# An Antibody Fv Against Nuclear Transport Factor 2

The target is nuclear transport factor 2 from Stramenopiles: MSAEDVAKAFVQHYYTTFDANRAGLASLYQDVSNMSWEGTMSTGQQAIMAKLQALPPVRHEYPTIDIQPSTSGNAMIIFVQGKLQIEENPPIQFTQVFQLVAHQPGQYYIHNDVFRLQYG

The starting binder is an antibody Fv: VH: EVQLVQSGAEVKKPGASVKVSCKASGYTFTKYSIHWVRQAPGQGLEWIGGIYQKWGETYYRRKFQGRVTMTADTSTSTVYMELSSLRSEDTAVYYCARRLDSTKPYGSGLAYWGQGTLVTVSS VL: DVQVTQSPSSLSASVGDRVTITCRSSQSLELIAGVNALSWYLHKPGKAPQLLIYDASTRASGVPDRFSGSGSGTDFTLTISSLQPEDFATYYCLQSVSAERTFGQGTKVEIK

Co-folded model of the target and the binder:
């Protein structure tokens, strides 16, 4: 399975789960994981999930996905550009960067996660 | 022109269920979520939950999880809130409310309200 | 669980008085930079609640300019600059930073 195939499956799973059953994202984060959401850093599964679960209902559209293998060989960088709809408000553009790291073949976790909204 | 019209008062016994309706008009029904808020005698306002008809999703306050069900009928532009296993402390006026219009990517106020439905739970 | 606590629980005031009500949240209500998911409502017996302020400081349509909201993060204030006879009511703040919304316990403004 190519890095591109893995990244596409991950992104689809991530946003589908985020929008429908956000608690299900917990298994993707570990104690070593970092997330910066609009500039606020959260470290570890518990803190990250507390932040994500505090957000209102949202919908993601993610038409742009760029993937690069990391230098470590067992990791990849995923860049996502799309639109976020917060409740029924007009959509706003976002960017998100994931660093996925493999524990074992086919088993990835999010090591770094950076999310930004773009206002204009 | 936005109107939310609720069903009439109900008297129920402990252990029964009640289903309150909220008929919306004056806007595109599926565009905006409907939320339910109650006020028991001598108490403050309490948010019960909301239904996001566009996505077919519901969110409930934790204390009502398992006892409340919110549904929508798009053909009649009507939302329903059903509360089961009624107890005397569920005696309250129940309101439906629609979220505000927003031209910005954010905004969260409850701008339009129904007239309220008194539900009385007594032996 | 995001909790909000209002202060005071009740107050007595005369027409023309300046009234200040506070709402304190257990965690930040800032959803995005400069936007706070906090709204204020007026409620009178026998009537539906009325939205006064949303996004912490934005007046809802048709609300008189004697009502103003301020604050950010965890501390918010509703101010009525000159109390009118129709303003004797119970006031509530509501946090909407999360899907599970929470009202403050209310502040009853009574005529002196």
């Amino acid at each position: 399975m190519s890095a591109e195939d893995v990244a596409k499956a991950f992104v689809q799973h991530y946003y589908t789960t985020f929008d429908a059953n956000r608690a299900g994202l917990a298994s993707l984060y570990q104690d070593v994981s970092n997330m910066s959401w609009e500039g606020t850093m959260s470290t570890g599964q518990q803190a990250i999930m507390a932040k994500l679960q505090a957000l209102p209902p949202v919908r993601h559209e993610y038409p742009t996905i760029d993937i690069q293998p990391s230098t470590s060989g067992n990791a990849m960088i995923i860049f996502v550009q799309g639109k976020l709809q917060i409740e029924e408000n007009p959509p706003i553009q976002f960017t998100q960067v994931f660093q996925l790291v493999a524990h074992q073949p086919g088993q990835y976790y999010i090591h770094n996660d950076v999310f930004r909204l773009q206002y204009g | 022109e936005v109107q939310l019209v609720q069903s009439g008062a109900e008297v129920k016994k402990p252990g029964a269920s009640v289903k309150v309706s909220c008929k919306a008009s004056g806007y595109t029904f599926t565009k905006y979520s409907i939320h339910w808020v109650r006020q028991a005698p001598g108490q403050g306002l309490e948010w019960i939950g909301g239904i996001y008809q566009k996505w077919g999703e519901t969110y409930y306050r934790r204390k009502f999880q398992g006892r409340v069900t919110m549904t929508a009928d798009t053909s009649t532009s009507t939302v329903y809130m059903e509360l089961s296993s009624l107890r005397s402390e569920d005696t309250a006026v129940y309101y439906c409310a629609r979220r505000l219009d927003s031209t910005k990517p954010y905004g969260s106020g409850l701008a339009y309200w129904g007239q309220g439905t008194l539900v009385t739970v007594s032996s | 669980d995001v909790q909000v606590t209002q202060s005071p629980s009740s107050l007595s005031a005369s027409v023309g008085d300046r009234v200040t009500i506070t709402c304190r949240s257990s965690q930040s209500l800032e959803l995005i930079a400069g936007v706070n998911a906090l709204s204020w409502y007026l409620h009178k017996p026998g009537k539906a609640p009325q939205l006064l302020i949303y996004d912490a400081s934005t007046r809802a349509s048709g609300v008189p300019d004697r009502f103003s909201g301020s604050g950010s993060g965890t501390d918010f204030t509703l101010t009525i600059s000159s109390l009118q006879p129709e303003d004797f009511a119970t006031y509530y703040c509501l946090q909407s930073v999360s899907a599970e919304r929470t009202f403050g316990q209310g502040t009853k403004v009574e005529i002196k």

The site centres on two stretches of the target. One runs from Ala54 through Pro56 and Pro57 to Arg59. The other includes a loop bearing Glu87, Glu88 and Asn89, flanked by the strand residues Ile86 and Ile92.

Binder residues are marked HC for the heavy chain or LC for the light chain, and unmarked residues belong to the target. Numbering is sequential along each chain and follows no antibody convention. Every structure and effect described here comes from computational prediction, with nothing measured. Each round is compared with the working design, the best variant up to that point.

## Round 1. HC glutamate 57 to arginine

Replacing HC glutamate 57 with arginine, in CDR-H2, is predicted to strengthen binding greatly. The glutamate forms a salt bridge with Arg59. The arginine gives this up and rests against Ala20 in a target helix, while HC Trp55 gains contact with Val58. A positive side chain may suit the neighbourhood of Asp19, or the loop may settle better once released from Arg59. This variant becomes the working design.

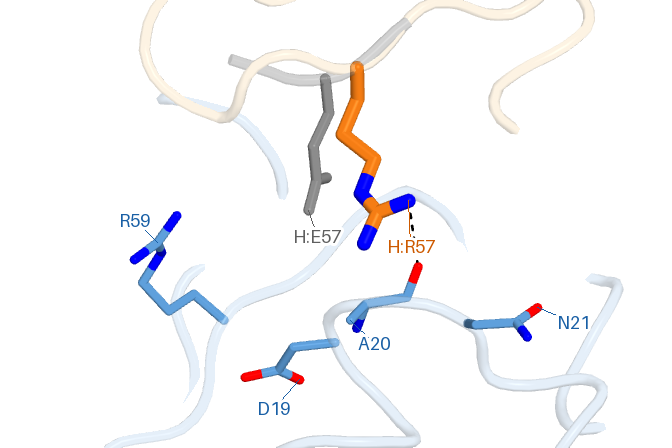
HC glutamate 57 to arginine, with the old side chain in gray, the new one in orange, and target residues Asp19, Ala20, Asn21 and Arg59 in blue. Dashes in these pictures mark polar contacts in a single prediction; some don't hold up in repeat predictions, and the text doesn't count them.

## Round 2. HC lysine 104 to tyrosine

Changing HC lysine 104 to tyrosine, in CDR-H3, gives a design that ranks far worse. The lysine only grazes Asn89 and Pro90, yet with tyrosine the binder cannot be placed reliably on the target. Such slight contacts do not explain the loss, although the lysine's charge may act at a distance on the acidic loop. The lysine stays.

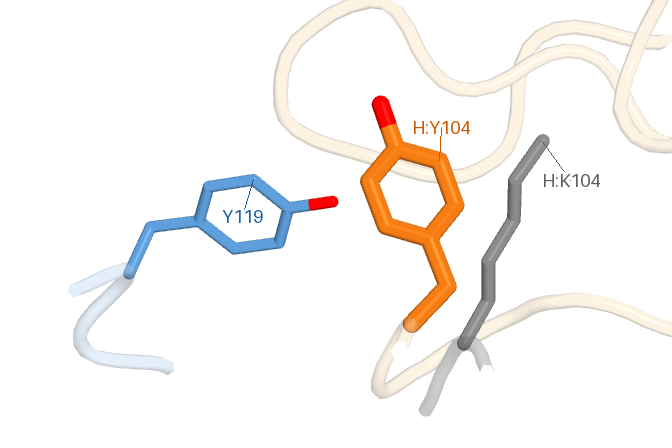
HC lysine 104 to tyrosine, shown with target Tyr119.

## Round 3. HC arginine 99 to aspartate

A large reduction in affinity is expected from HC arginine 99 to aspartate. This CDR-H3 arginine forms salt bridges with Glu87 and Glu88, lies against Glu88 and hydrogen-bonds to Asn89. The variant yields no dependable model of the complex. Aspartate is short and negative, so it probably turns attraction to the glutamates into repulsion. The replacement is dropped.

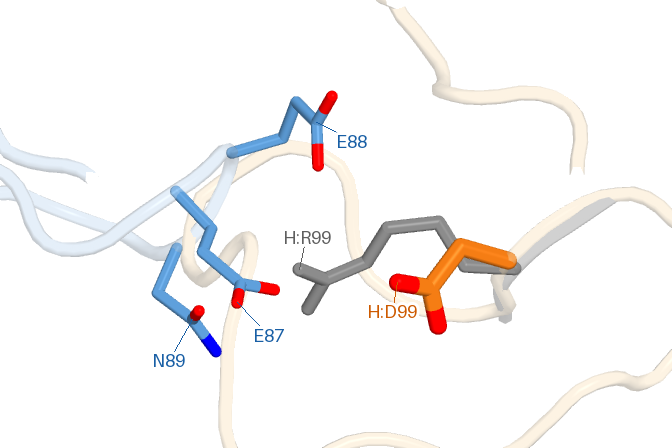
HC arginine 99 to aspartate, overlaid on the earlier design's pose beside target Glu87, Glu88 and Asn89.

## Round 4. HC serine 33 to arginine

HC serine 33 to arginine, in CDR-H1, is predicted to diminish binding sharply. The serine hydrogen-bonds to Glu88 through both backbone and side chain. Arginine keeps the backbone bond and adds packing and a salt bridge with Glu88, but HC Tyr52 loses contact with Pro57, and HC Trp55 with Pro57 and Val58. The larger residue seems to gain its ion pair by unseating the nearby aromatic rings. Serine is retained.

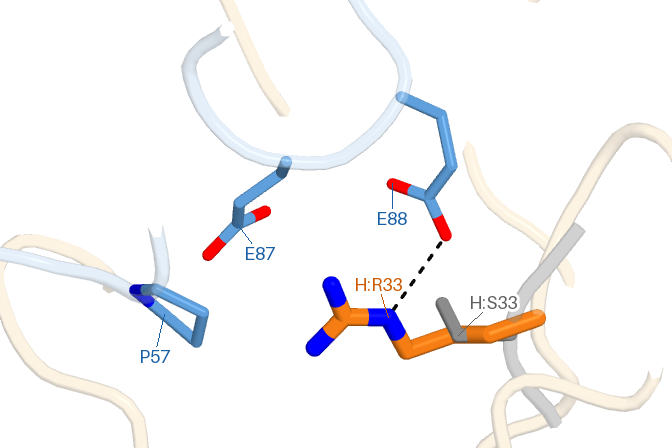
HC serine 33 to arginine, with target Pro57, Glu87 and Glu88.

## Round 5. HC lysine 104 to leucine

With HC lysine 104 changed to leucine, the design ranks far worse. The lysine's faint contact with Asn89 and Pro90 gives way to an uncertain binding arrangement. An aliphatic side chain thus fares poorly, as an aromatic one does, which suggests that the position needs charge or at least a strongly polar group. The working design is unchanged.

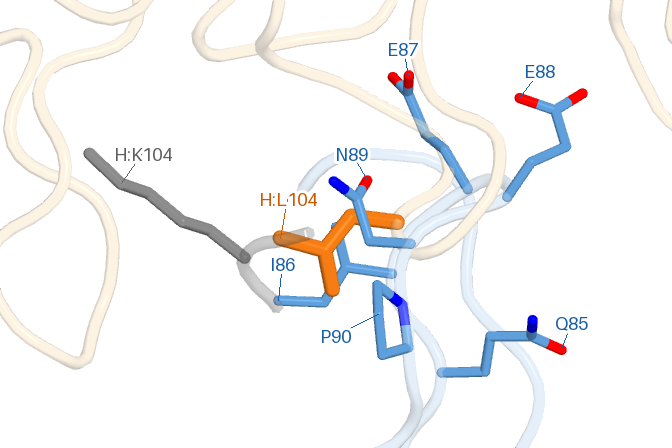
HC lysine 104 to leucine, superimposed on the earlier design's pose with target residues Gln85 through Pro90.

## Round 6. LC arginine 101 to tyrosine

LC arginine 101 to tyrosine, in CDR-L3, is predicted to weaken binding severely. The arginine forms a salt bridge with Glu87, whereas the tyrosine variant has no trustworthy placement. A neutral ring cannot supply that ion pair and may also fit poorly where a flexible chain lies. The variant is set aside.

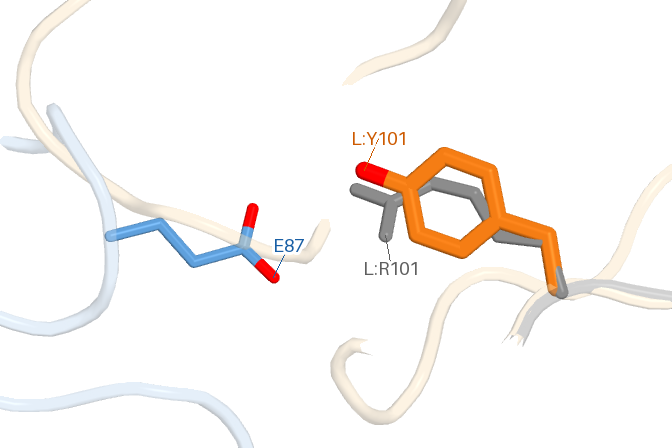
LC arginine 101 to tyrosine, laid onto the earlier design's pose next to target Glu87.

## Round 7. HC lysine 104 to asparagine

The variant carrying HC lysine 104 to asparagine is predicted to bind far worse. Like lysine, asparagine just brushes Asn89 and Pro90, and LC Ala33 even gains contact with Tyr119, so the contacts do not account for the result. Polarity alone appears insufficient. Tyrosine, leucine and asparagine all remove a positive charge near an acidic loop, which is a plausible common cause. Lysine is kept.

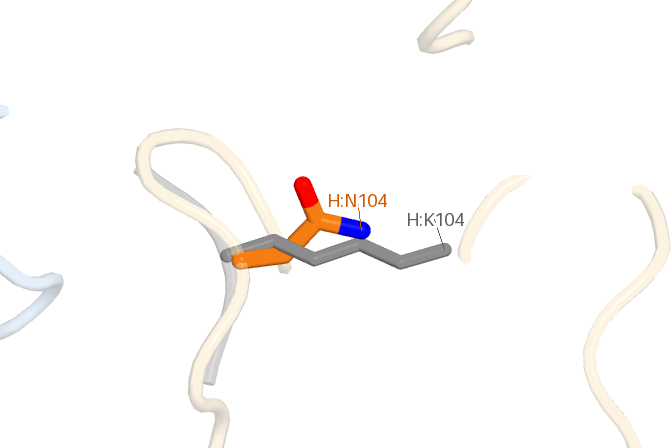
HC lysine 104 to asparagine, with no target residue close enough to be drawn.

## Round 8. HC arginine 99 to histidine

Changing HC arginine 99 to histidine is expected to reduce affinity greatly. Arginine engages Glu87, Glu88 and Asn89 together, while histidine leaves the geometry of the complex unresolved. Histidine is shorter and mostly uncharged at neutral pH. Taken with the aspartate result, this implies that avoiding a negative charge is not enough, and that reach and positive charge probably matter. Arginine remains.

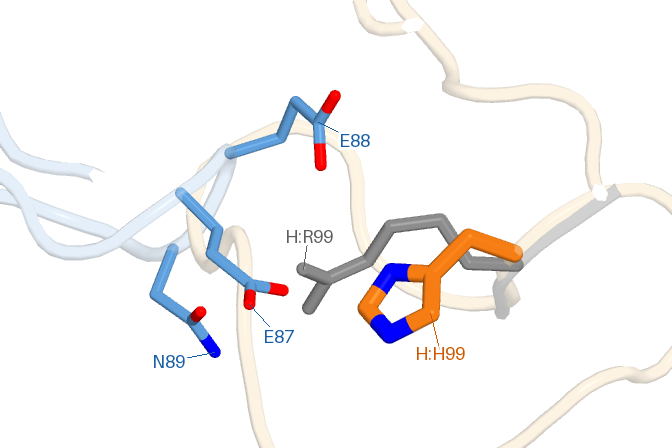
HC arginine 99 to histidine, placed on the earlier design's pose with target Glu87, Glu88 and Asn89.

## Round 9. HC arginine 57 to tyrosine

HC arginine 57 to tyrosine ranks far worse than the working design. In place of the arginine's contact with Ala20, the tyrosine lies against Asp19 and hydrogen-bonds to its backbone. These contacts look reasonable and do not themselves explain the drop. Since arginine outranks both a negative and a neutral residue here, its charge near Asp19 may be what counts. The arginine is carried forward.

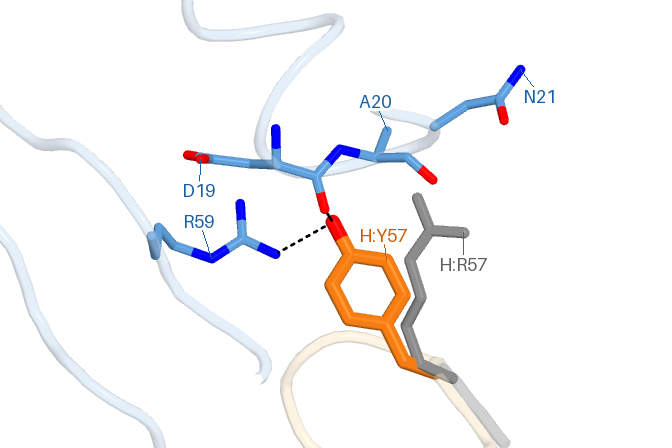
HC arginine 57 to tyrosine, with target Asp19, Ala20, Asn21 and Arg59.

## Round 10. HC proline 105 to alanine

Replacing HC proline 105 with alanine, in CDR-H3, is predicted to weaken binding. The proline ring sits against Ile92, whereas alanine loses that contact and only skims Asn89. The cost probably reflects the loss of a small hydrophobic patch, perhaps together with a loosening of the loop. Proline stays.

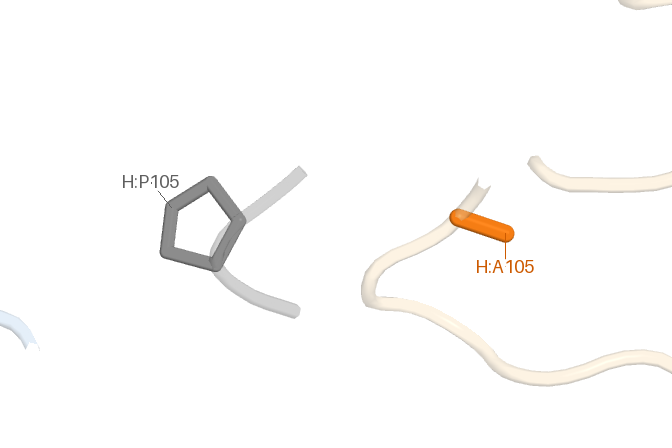
HC proline 105 to alanine, with the old binder laid onto the new pose and no target residue near enough to be drawn.

## Round 11. LC arginine 101 to lysine

LC arginine 101 to lysine is predicted to boost binding. Both residues form a salt bridge with Glu87, so the contacts leave the gain unexplained, though the smaller head group of lysine may fit more easily. Set beside the tyrosine variant, the result suggests that this position needs a positive charge and is also sensitive to its shape. The lysine enters the working design.

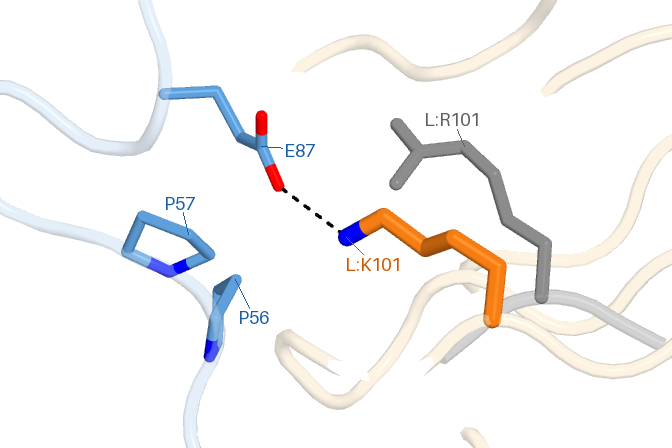
LC arginine 101 to lysine, with target Pro56, Pro57 and Glu87.

## Round 12. HC tyrosine 52 to phenylalanine

Affinity is expected to fall steeply with HC tyrosine 52 to phenylalanine, in CDR-H2. Either ring lies against Pro57, Glu87 and Glu88, but only tyrosine hydrogen-bonds to Glu87. Because the residues differ by just a hydroxyl group, that bond is the likely source of the difference. A glutamate partly shielded from water generally benefits from a nearby donor. Tyrosine is retained.

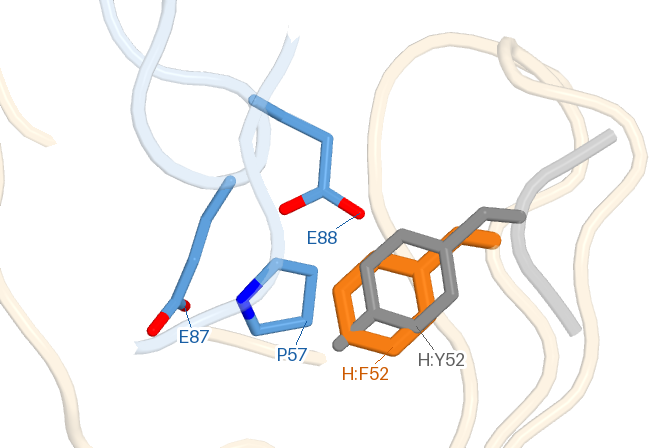
HC tyrosine 52 to phenylalanine, with target Pro57, Glu87 and Glu88.

## Round 13. HC tyrosine 52 to lysine

With HC tyrosine 52 changed to lysine, the Fv is predicted to bind far worse. The tyrosine provides both packing and a hydrogen bond to Glu87, and no convincing arrangement emerges for the variant. Although lysine could in principle pair with a glutamate, it offers no flat face to Pro57. The position appears to need ring and hydroxyl together, and the replacement is discarded.

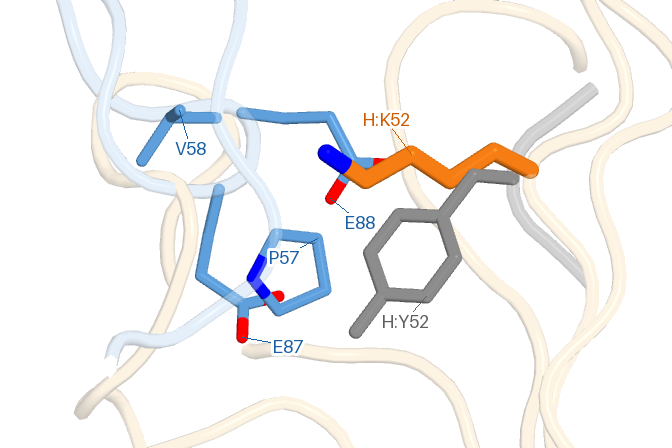
HC tyrosine 52 to lysine, overlaid on the earlier design's pose with target Pro57, Val58, Glu87 and Glu88.

## Round 14. HC tyrosine 32 to histidine

HC tyrosine 32 to histidine, in CDR-H1, is expected to enhance affinity. Neither side chain makes more than glancing contact with Glu88. Nearby, HC Arg99 gains packing against Glu87, and HC Tyr52 loses its packing against Glu88. The benefit may come from a small rearrangement around the acidic loop, but the contacts give no clear reason. The histidine is carried forward.

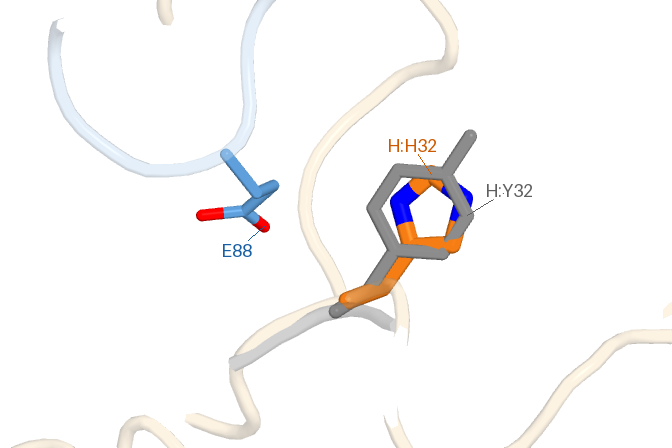
HC tyrosine 32 to histidine, with target Glu88.

## The final design

The best-ranked design of the series is: VH: EVQLVQSGAEVKKPGASVKVSCKASGYTFTKHSIHWVRQAPGQGLEWIGGIYQKWGRTYYRRKFQGRVTMTADTSTSTVYMELSSLRSEDTAVYYCARRLDSTKPYGSGLAYWGQGTLVTVSS VL: DVQVTQSPSSLSASVGDRVTITCRSSQSLELIAGVNALSWYLHKPGKAPQLLIYDASTRASGVPDRFSGSGSGTDFTLTISSLQPEDFATYYCLQSVSAEKTFGQGTKVEIK

It combines HC glutamate 57 to arginine, LC arginine 101 to lysine and HC tyrosine 32 to histidine. It ranks far better than the starting design, and its interface is predicted with confidence. In this model HC Arg57 also hydrogen-bonds to the backbone of Asp19, and the backbone of HC Gly107 bonds to Asn89.

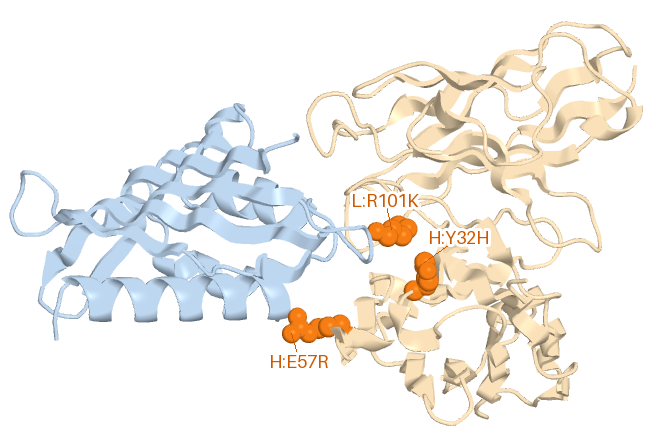
The whole final complex, with the target in pale blue, the binder in pale orange and the side chains that differ from the start as orange spheres.

## What this target wants from a binder

The predictions favor well-placed positive charges and hydrogen bonds around Glu87, Glu88 and Asn89. HC position 99 is best served by arginine, which spans these residues, and LC position 101 by lysine, with arginine second. HC position 52 calls for tyrosine, whose hydroxyl bonds to Glu87, and HC position 33 for the small, polar serine. Lysine at HC 104 and histidine at HC 32 are also preferred, despite little direct contact.

Beyond the acidic loop, the models favor arginine at HC 57, facing Asp19 and Ala20, and proline at HC 105, against Ile92. Pro57 is surrounded by HC Tyr52, HC Trp55, HC Tyr59 and LC Ala99, while LC Leu31 meets Pro56 and Ile86 and LC Ile32 meets Tyr119. Of this last group only HC Tyr52 is varied, so the preferences of the others remain untested.

The predictions argue against neutralizing the basic residues at HC 57, HC 99, HC 104 or LC 101, and against acidic residues at HC 57 or HC 99. They also disfavor adding positive charge indiscriminately, since arginine at HC 33 and lysine at HC 52 both rank far worse than the neutral residues they replace.